User: The target is a DUF6978 family protein from Lactobacillaceae, and the chemical problem is a mixed surface. Its strands present several lysines and arginines, with an aspartate and some greasy patches among them. A binder has to answer the positive charge and still bury something hydrophobic. The binder here is an 83-residue minibinder.
Target sequence: MEQTLTQMINDLKKLITNNPDLIELPQHGQKICNHATSNSYEYLVDFTRNGHKVKKFTLQLRDGVNKSQVLIRLDVIGPEHSNPHGNYDYSDKVILTPHIHFADFPDYGVKVAFNLDDPYVKMGLIGDDLDNTKKIVQEFLKKINVANRLSLNIFDPEETSLNV
Starting binder, the first baseline: SELSEFEFDTMLNIFEDVYAPMFAAALGGDPDVAEFRALLREYAERYRQKGDGEEDSEEDRALFRRLMELYERLLRKYERRQQ

Folding the sequences together gives this model.
Amino acid sequence: MEQTLTQMINDLKKLITNNPDLIELPQHGQKICNHATSNSYEYLVDFTRNGHKVKKFTLQLRDGVNKSQVLIRLDVIGPEHSNPHGNYDYSDKVILTPHIHFADFPDYGVKVAFNLDDPYVKMGLIGDDLDNTKKIVQEFLKKINVANRLSLNIFDPEETSLNV
Amino acid sequence: SELSEFEFDTMLNIFEDVYAPMFAAALGGDPDVAEFRALLREYAERYRQKGDGEEDSEEDRALFRRLMELYERLLRKYERRQQ
């Protein structure tokens, strides 16, 4: 189970297939689910935004066959996460967004959130990048090894609209 | 204990991406499937439009109860179909 999760998370040549030229980000209150494939597996790549008053923005990779299985979830803006009590360094800590979860984290899986600067995470997002939604999306696609990520135009309806 | 925000989002994804398509494929002409899909869409939209810490209204709770009633009924119909 954990070895399969790690294989999917680290699978190198995922291709976004449902619209190979465009990633459309959700409006408030919307979920958009993209399909991806590799030689070995199928995936879902989700983008979700909550409503107008309090922003919540999440990106996640799921198993495309066992669609209940989250593999990686990045919470860019949203509620804090309380890590469970356990035998690991971040036991009982409250982790503010942005934070990230990994299904293959030993023993705890997705129940544990990491700060993005944690050495376990290995993403290229830094302070100023967190104000750049398209950069966040591209770094997430890079983290999950979407090989056609640079061919995708990212359209954010919330950045092109002045009506809030 | 209560479901975390992560766990609740995952449950909604399962309803939307697993159960709704499963019921539609197996039970397609059943009026309960159409109602389930409509209520699920409405509930998920309401849930995703809420701000952080915003509680369920009575309307939200009533919608969720109806959704669960349909889910249970459809699941029983689905299980009979698989015999």
How does this binder meet that surface, and how far can the answers be trusted?

Expert: Poses and binding effects alike are presumably reasonable guesses from a structure prediction model; none of them is a measurement. In the modelled complex, the binder's first helix supplies most of the acids. Asp9 pairs with target Lys56 and Arg73, Glu16 with target Lys31, and Asp17 with target Lys31 and Arg62. Phe6 covers a patch around target Val70 and Val110. The second helix and the loop after it, from Arg48 to Asp52, run along target Gly29, Lys31, Gly51, Val54 and Pro79.

User: Round one is p.Glu5Trp, near the start of the first helix. Glu5 has salt bridges to target Lys56 and Arg73 but sits close to target Asp75. What does swapping the acid for a large aromatic do?

Expert: Predicted affinity rises, and Trp5 joins the baseline. Glu5's two salt bridges disappear, as does Asp9's salt bridge to target Lys56. In exchange, Trp5 lies against target Lys56, Thr58, Asp75, Ile77, Gly78 and Pro79. A likely reason is that a broad aromatic surface suits this partly greasy patch better than an acid, which is also repelled by Asp75.

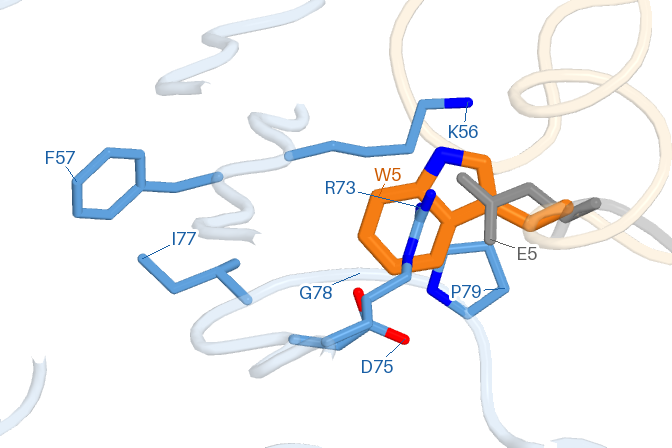
p.Glu5Trp, with the old side chain in gray, the new one in orange and target residues Lys56, Phe57, Arg73, Asp75, Ile77, Gly78 and Pro79 in blue. Only one of the repeated predictions is pictured each time, with dashes for its possible hydrogen bonds; the text goes by what most predictions agree on, which may be fewer bonds.

User: Next is p.Asp9Glu, one turn further along that helix. Asp9 now pairs with target Arg73 alone. The charge stays and the side chain grows by one carbon. Does the target notice?

Expert: It does: predicted affinity falls sharply, and the baseline keeps Asp9. The model no longer places the binder with confidence, so there are no new contacts to read. Since the charge is the same, the extra length is the likely problem, perhaps because the acid fits closely against Arg73.

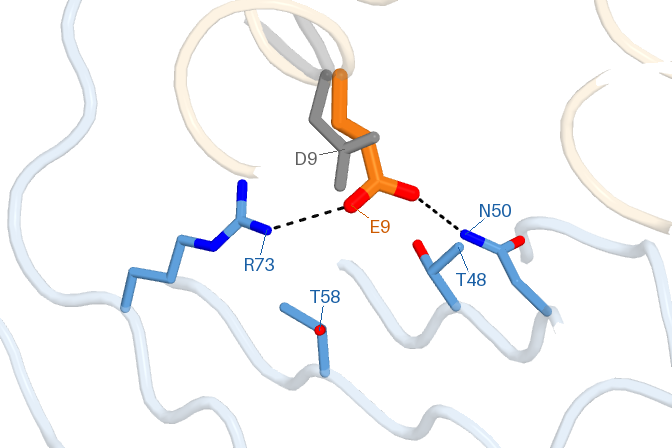
p.Asp9Glu, drawn with target residues Thr48, Asn50, Thr58 and Arg73.

User: Round three moves to the binder's loop with p.Gly51Glu. The binder's Gly51 only grazes target Gly51, Val54 and Lys56. Can an acid find a partner there?

Expert: It finds some, yet the modelled interaction gets weaker, and Gly51 stays. Glu51 packs on target Gly51, His52 and Lys53, and its side chain hydrogen-bonds to His52 and to the backbone of His52 and Lys53. Meanwhile Trp5 loses its contact with target Thr58, and binder Asp52 loses its backbone-to-backbone hydrogen bond with target Val54. The new polar contacts probably don't repay that disturbance.

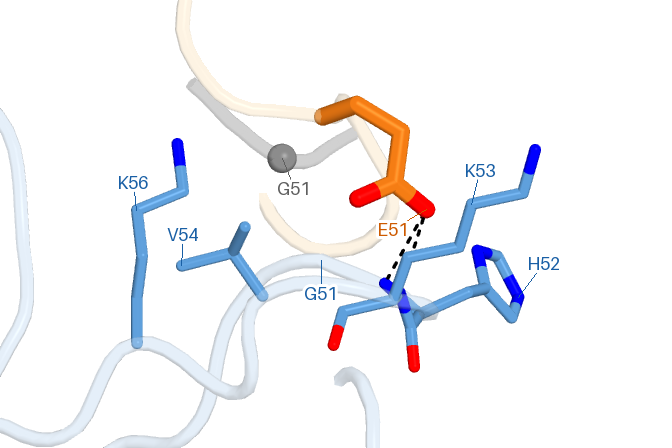
p.Gly51Glu, drawn with target residues Gly51, His52, Lys53, Val54 and Lys56.

User: p.Arg48Asp looks logical on paper. Arg48, at the end of the second helix, packs on target Gly29 and Lys31, although Lys31 carries the same charge. What happens when the charge is reversed?

Expert: Predicted affinity falls, so Arg48 remains. Asp48 does gain a salt bridge to target Lys56, along with contacts to target Asn50, Gly51 and His52. But the packing on Gly29 and Lys31 goes, and so do Glu16's salt bridge to Lys31, Gln49's hydrogen bond to target His52 and Asp52's backbone bond to Val54. Asp52 also ends up near target Glu80, an unfavorable pairing of like charges. One new salt bridge seems a poor trade for so many older contacts.

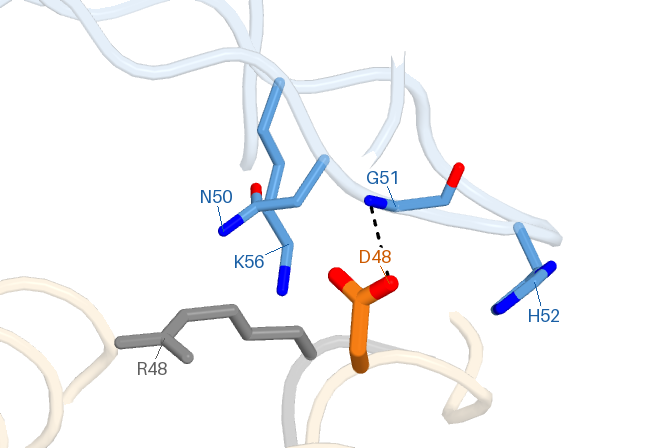
p.Arg48Asp, with the old binder laid onto the new pose and target residues Asn50, Gly51, His52 and Lys56 drawn.

User: Back on the first helix, p.Asp17Ser replaces an acid that pairs with target Lys31 and Arg62. Is a small polar side chain enough?

Expert: Apparently not. Predicted affinity drops by a large margin, the pose becomes uncertain, and Asp17 is retained. Serine can still hydrogen-bond, but it carries no charge to offset a lysine and an arginine, which is the simplest explanation.

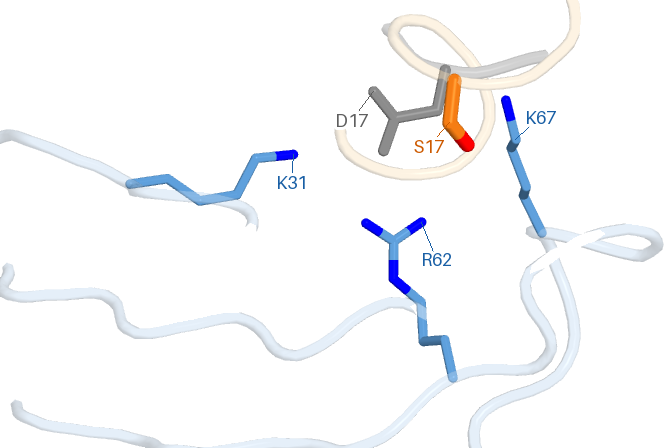
p.Asp17Ser, with the variant laid onto the earlier design's pose and target residues Lys31, Arg62 and Lys67 drawn.

User: Round six returns to the loop with p.Gly51Ala, which adds just a methyl group. Is that small enough to be tolerated?

Expert: No, the modelled interaction becomes far weaker, and glycine holds its place in the baseline. No trustworthy pose remains to show what the methyl touches. Together with the glutamate result, this suggests that the position has little tolerance for any side chain, perhaps because the loop needs glycine's small size or flexibility.

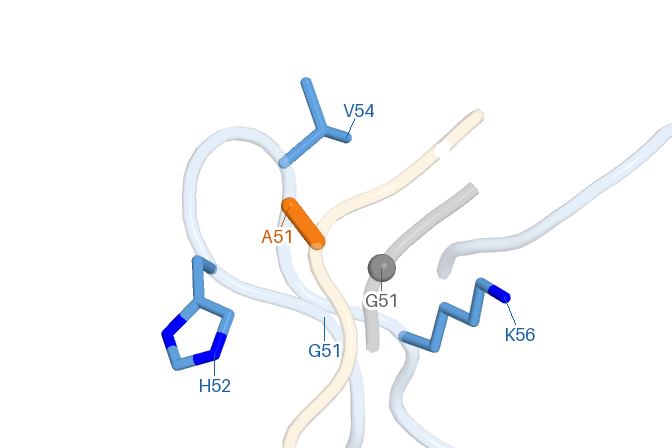
p.Gly51Ala, drawn with target residues Gly51, His52, Val54 and Lys56.

User: What about p.Arg48Tyr? It removes the like charge near target Lys31 and offers an aromatic ring to the same strand.

Expert: Predicted affinity falls heavily, and Arg48 stays. The pose is lost to confidence, so the ring's fate is unknown. Arginine's long, flexible chain lies along target Gly29 and Lys31, and a rigid ring may not replace that packing.

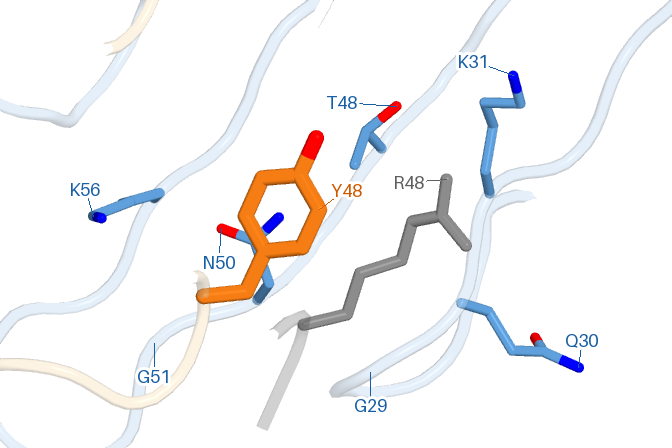
p.Arg48Tyr, drawn with target residues Gly29, Gln30, Lys31, Thr48, Asn50, Gly51 and Lys56.

User: Its neighbor is next, with p.Gln49Thr. Gln49 packs on target His52 and hydrogen-bonds to it. Can threonine take over?

Expert: The prediction is much weaker binding, again without a dependable pose, and Gln49 is kept. Threonine is polar too, but shorter, so it may not reach His52.

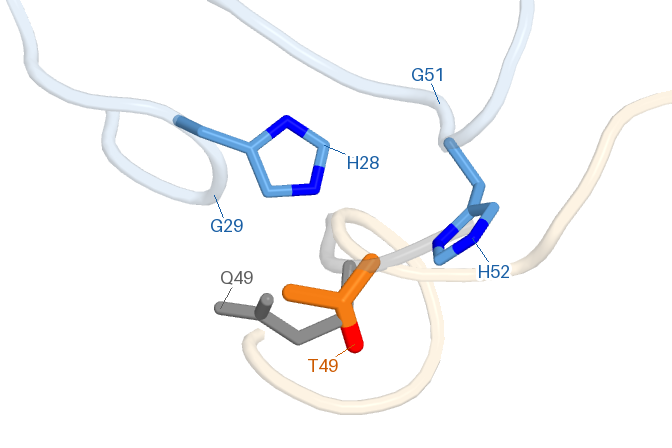
p.Gln49Thr, drawn with target residues His28, Gly29, Gly51 and His52.

User: Round nine tries p.Arg48Gln, which is polar and fairly long but uncharged. Does it keep the good part of arginine without the clash of charges?

Expert: The model says otherwise: predicted affinity falls far below the baseline, the pose is unreliable, and Arg48 survives again. Aspartate, tyrosine and glutamine all do worse here, so easing the repulsion from target Lys31 is evidently not what matters most. Arginine's longer reach along Gly29 and Lys31 is a plausible reason, though not a proven one.

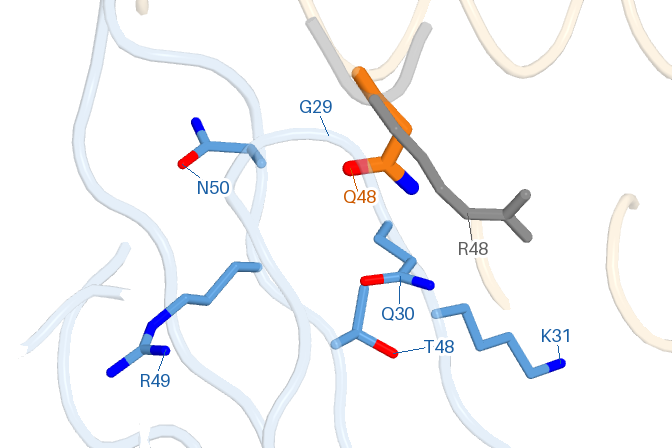
p.Arg48Gln, drawn with target residues Gly29, Gln30, Lys31, Thr48, Arg49 and Asn50.

User: p.Asp52Glu is another one-carbon extension, this time in the loop. Asp52 packs on target Pro79 and shares a backbone-to-backbone hydrogen bond with target Val54. How does the longer acid fare?

Expert: Badly, with a large drop in predicted affinity and no reliable placement. Asp52 stays in the baseline. Charge is unchanged, so the added length probably disturbs a tight fit beside Pro79.

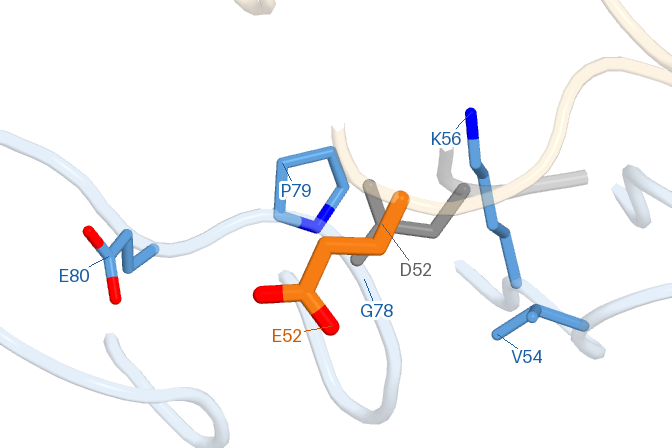
p.Asp52Glu, drawn with target residues Val54, Lys56, Gly78, Pro79 and Glu80.

User: Round eleven, p.Thr10Asn, is on the first helix, where Thr10 merely brushes target Ser68 and Val70. What does a side-chain amide do there?

Expert: The modelled interaction gets stronger, and Asn10 is carried forward beside Trp5. Its side chain now hydrogen-bonds to the backbone of target Ser68, where threonine had only a glancing touch. That added polar contact is the likely source of the gain.

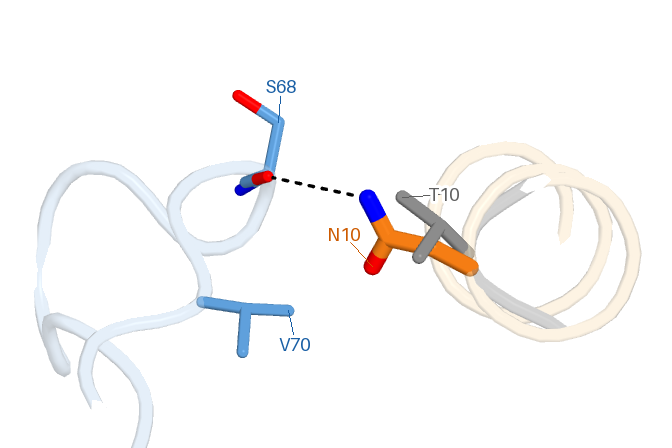
p.Thr10Asn, drawn with target residues Ser68 and Val70.

User: p.Arg37Leu sits on the second helix, away from the target, with no steady contact to it. Does a mutation out there matter?

Expert: Predicted affinity falls by a large margin, so Arg37 stays. Leu37 doesn't touch the target either. The one listed change is the loss of Asp52's backbone bond to target Val54, which hardly accounts for a drop this size. The contacts leave it unexplained.

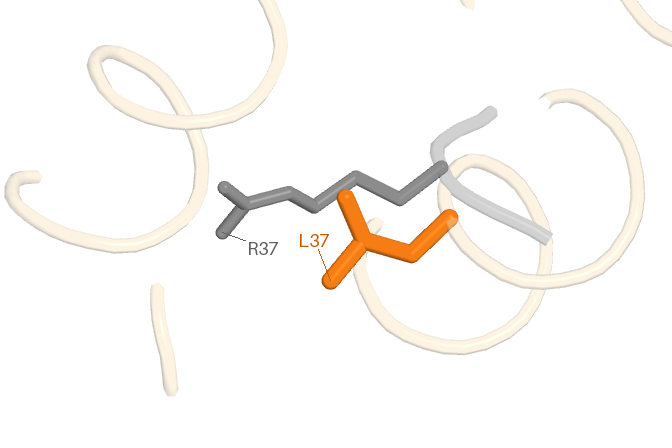
p.Arg37Leu, where no target residue is close enough to be drawn.

User: Round thirteen is p.Phe6Leu. Phe6 packs on target Val70, Arg73 and Val110. What follows from trading the ring for a smaller, branched greasy side chain?

Expert: Predicted affinity rises by a large margin, and Leu6 enters the baseline with Trp5 and Asn10. Leu6 keeps target Arg73 and Val110, gives up Val70 and picks up His101. Around it, Trp5 gains packing on target Ile77, Asn10 on Val70 and Asn13 on Arg62. The smaller side chain may let the whole helix settle closer, while keeping the spot hydrophobic.

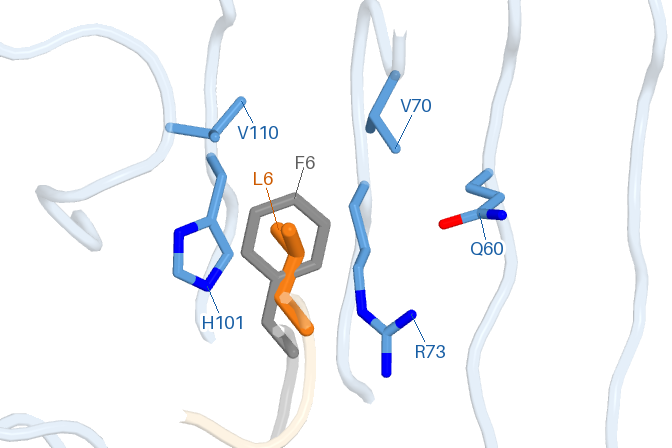
p.Phe6Leu, drawn with target residues Gln60, Val70, Arg73, His101 and Val110.

User: Just before the first helix, p.Ser4Thr adds a methyl group where Ser4 scarcely meets target His81. Is there anything to gain?

Expert: Predicted affinity is essentially unchanged, so the baseline keeps Ser4. Thr4 does pack on His81, but the extra contact is probably too small to count.

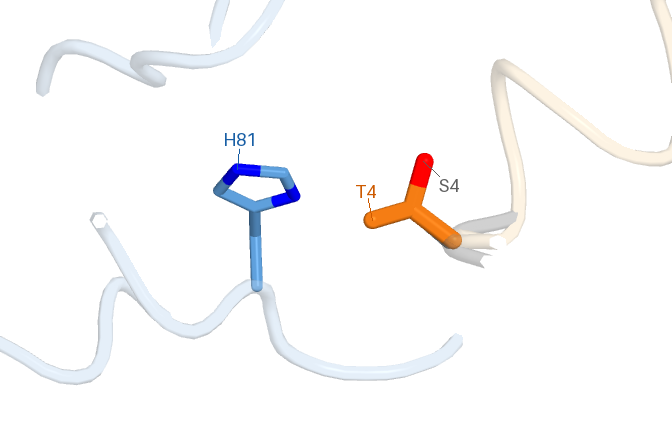
p.Ser4Thr, drawn with target residue His81.

User: p.Ile14Val trims one carbon from a first-helix side chain that packs on target Ser68. Does the target miss it?

Expert: Hardly: predicted affinity stays about level, and Ile14 is retained. Val14 makes the same contact with Ser68, so either greasy side chain seems to serve.

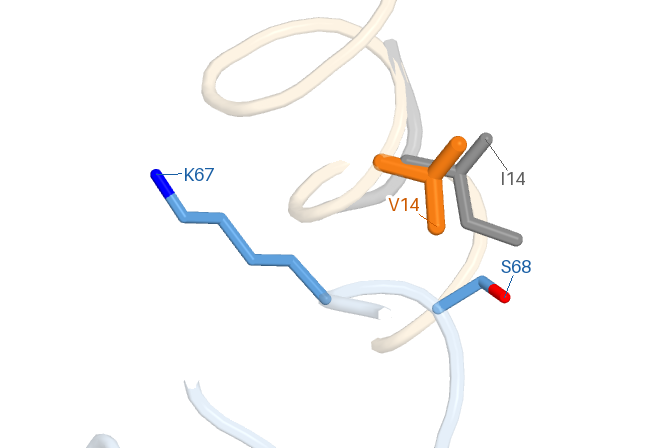
p.Ile14Val, drawn with target residues Lys67 and Ser68.

User: Round sixteen is p.Lys50Ser, between Gln49 and Gly51. Lys50 only skims target Asn50, Gly51 and Lys56. Is its positive charge dispensable?

Expert: Not according to the model, which predicts a large loss of affinity; Lys50 stays. Ser50 itself touches little, but contacts nearby disappear: Asp17 with target Lys67, Gln49's hydrogen bond to His52 and Asp52's backbone bond to Val54. Lysine may help hold this stretch in place, though its own slight contacts don't show how.

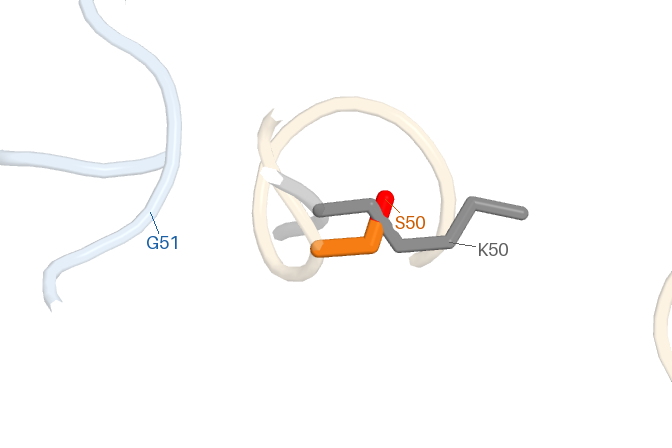
p.Lys50Ser, drawn with target residue Gly51.

User: Which design stands at the end, and how does it compare with the start?

Expert: The best design is the baseline from round thirteen, carrying p.Glu5Trp, p.Thr10Asn and p.Phe6Leu. Its predicted affinity is far above the starting binder's, and its modelled interface is confident.
Final binder: SELSWLEFDNMLNIFEDVYAPMFAAALGGDPDVAEFRALLREYAERYRQKGDGEEDSEEDRALFRRLMELYERLLRKYERRQQ

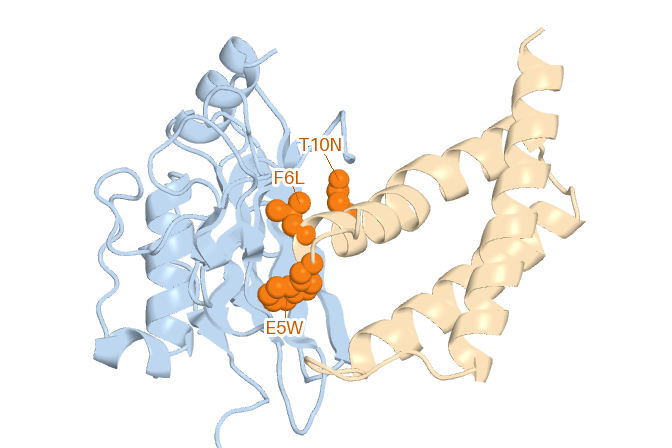
The whole final complex, with the target in pale blue, the binder in pale orange and the side chains that differ from the start as orange spheres.

User: So what does this target want from a binder?

Expert: The predictions favor a first helix that mixes greasy and acidic side chains. Position 5 favors a broad aromatic over target Lys56, Ile77 and Pro79, and position 6 a compact hydrophobic, with leucine well ahead of phenylalanine. Position 10 favors asparagine, which can reach the backbone of target Ser68. Position 14 accepts isoleucine or valine.

Acids belong opposite the basic residues, but size matters: aspartate at 9 for target Arg73, not glutamate, and aspartate at 17 for Arg62, not an uncharged serine. Glu16, facing Lys31, and Asn13, touching Lys31 and Arg62, look useful but were never varied.

From 48 to 52, the predictions favor leaving the binder alone: Arg48 for its long reach, Gln49 for target His52, Lys50 for reasons still unclear, Gly51 with no side chain, and Asp52 at its exact length. What to avoid is adding bulk to that loop, or judging a mutation by one new salt bridge or hydrogen bond while neighboring contacts slip away. Arg37 adds a caution: a residue far from the target can still matter in the model, for reasons the contacts don't reveal.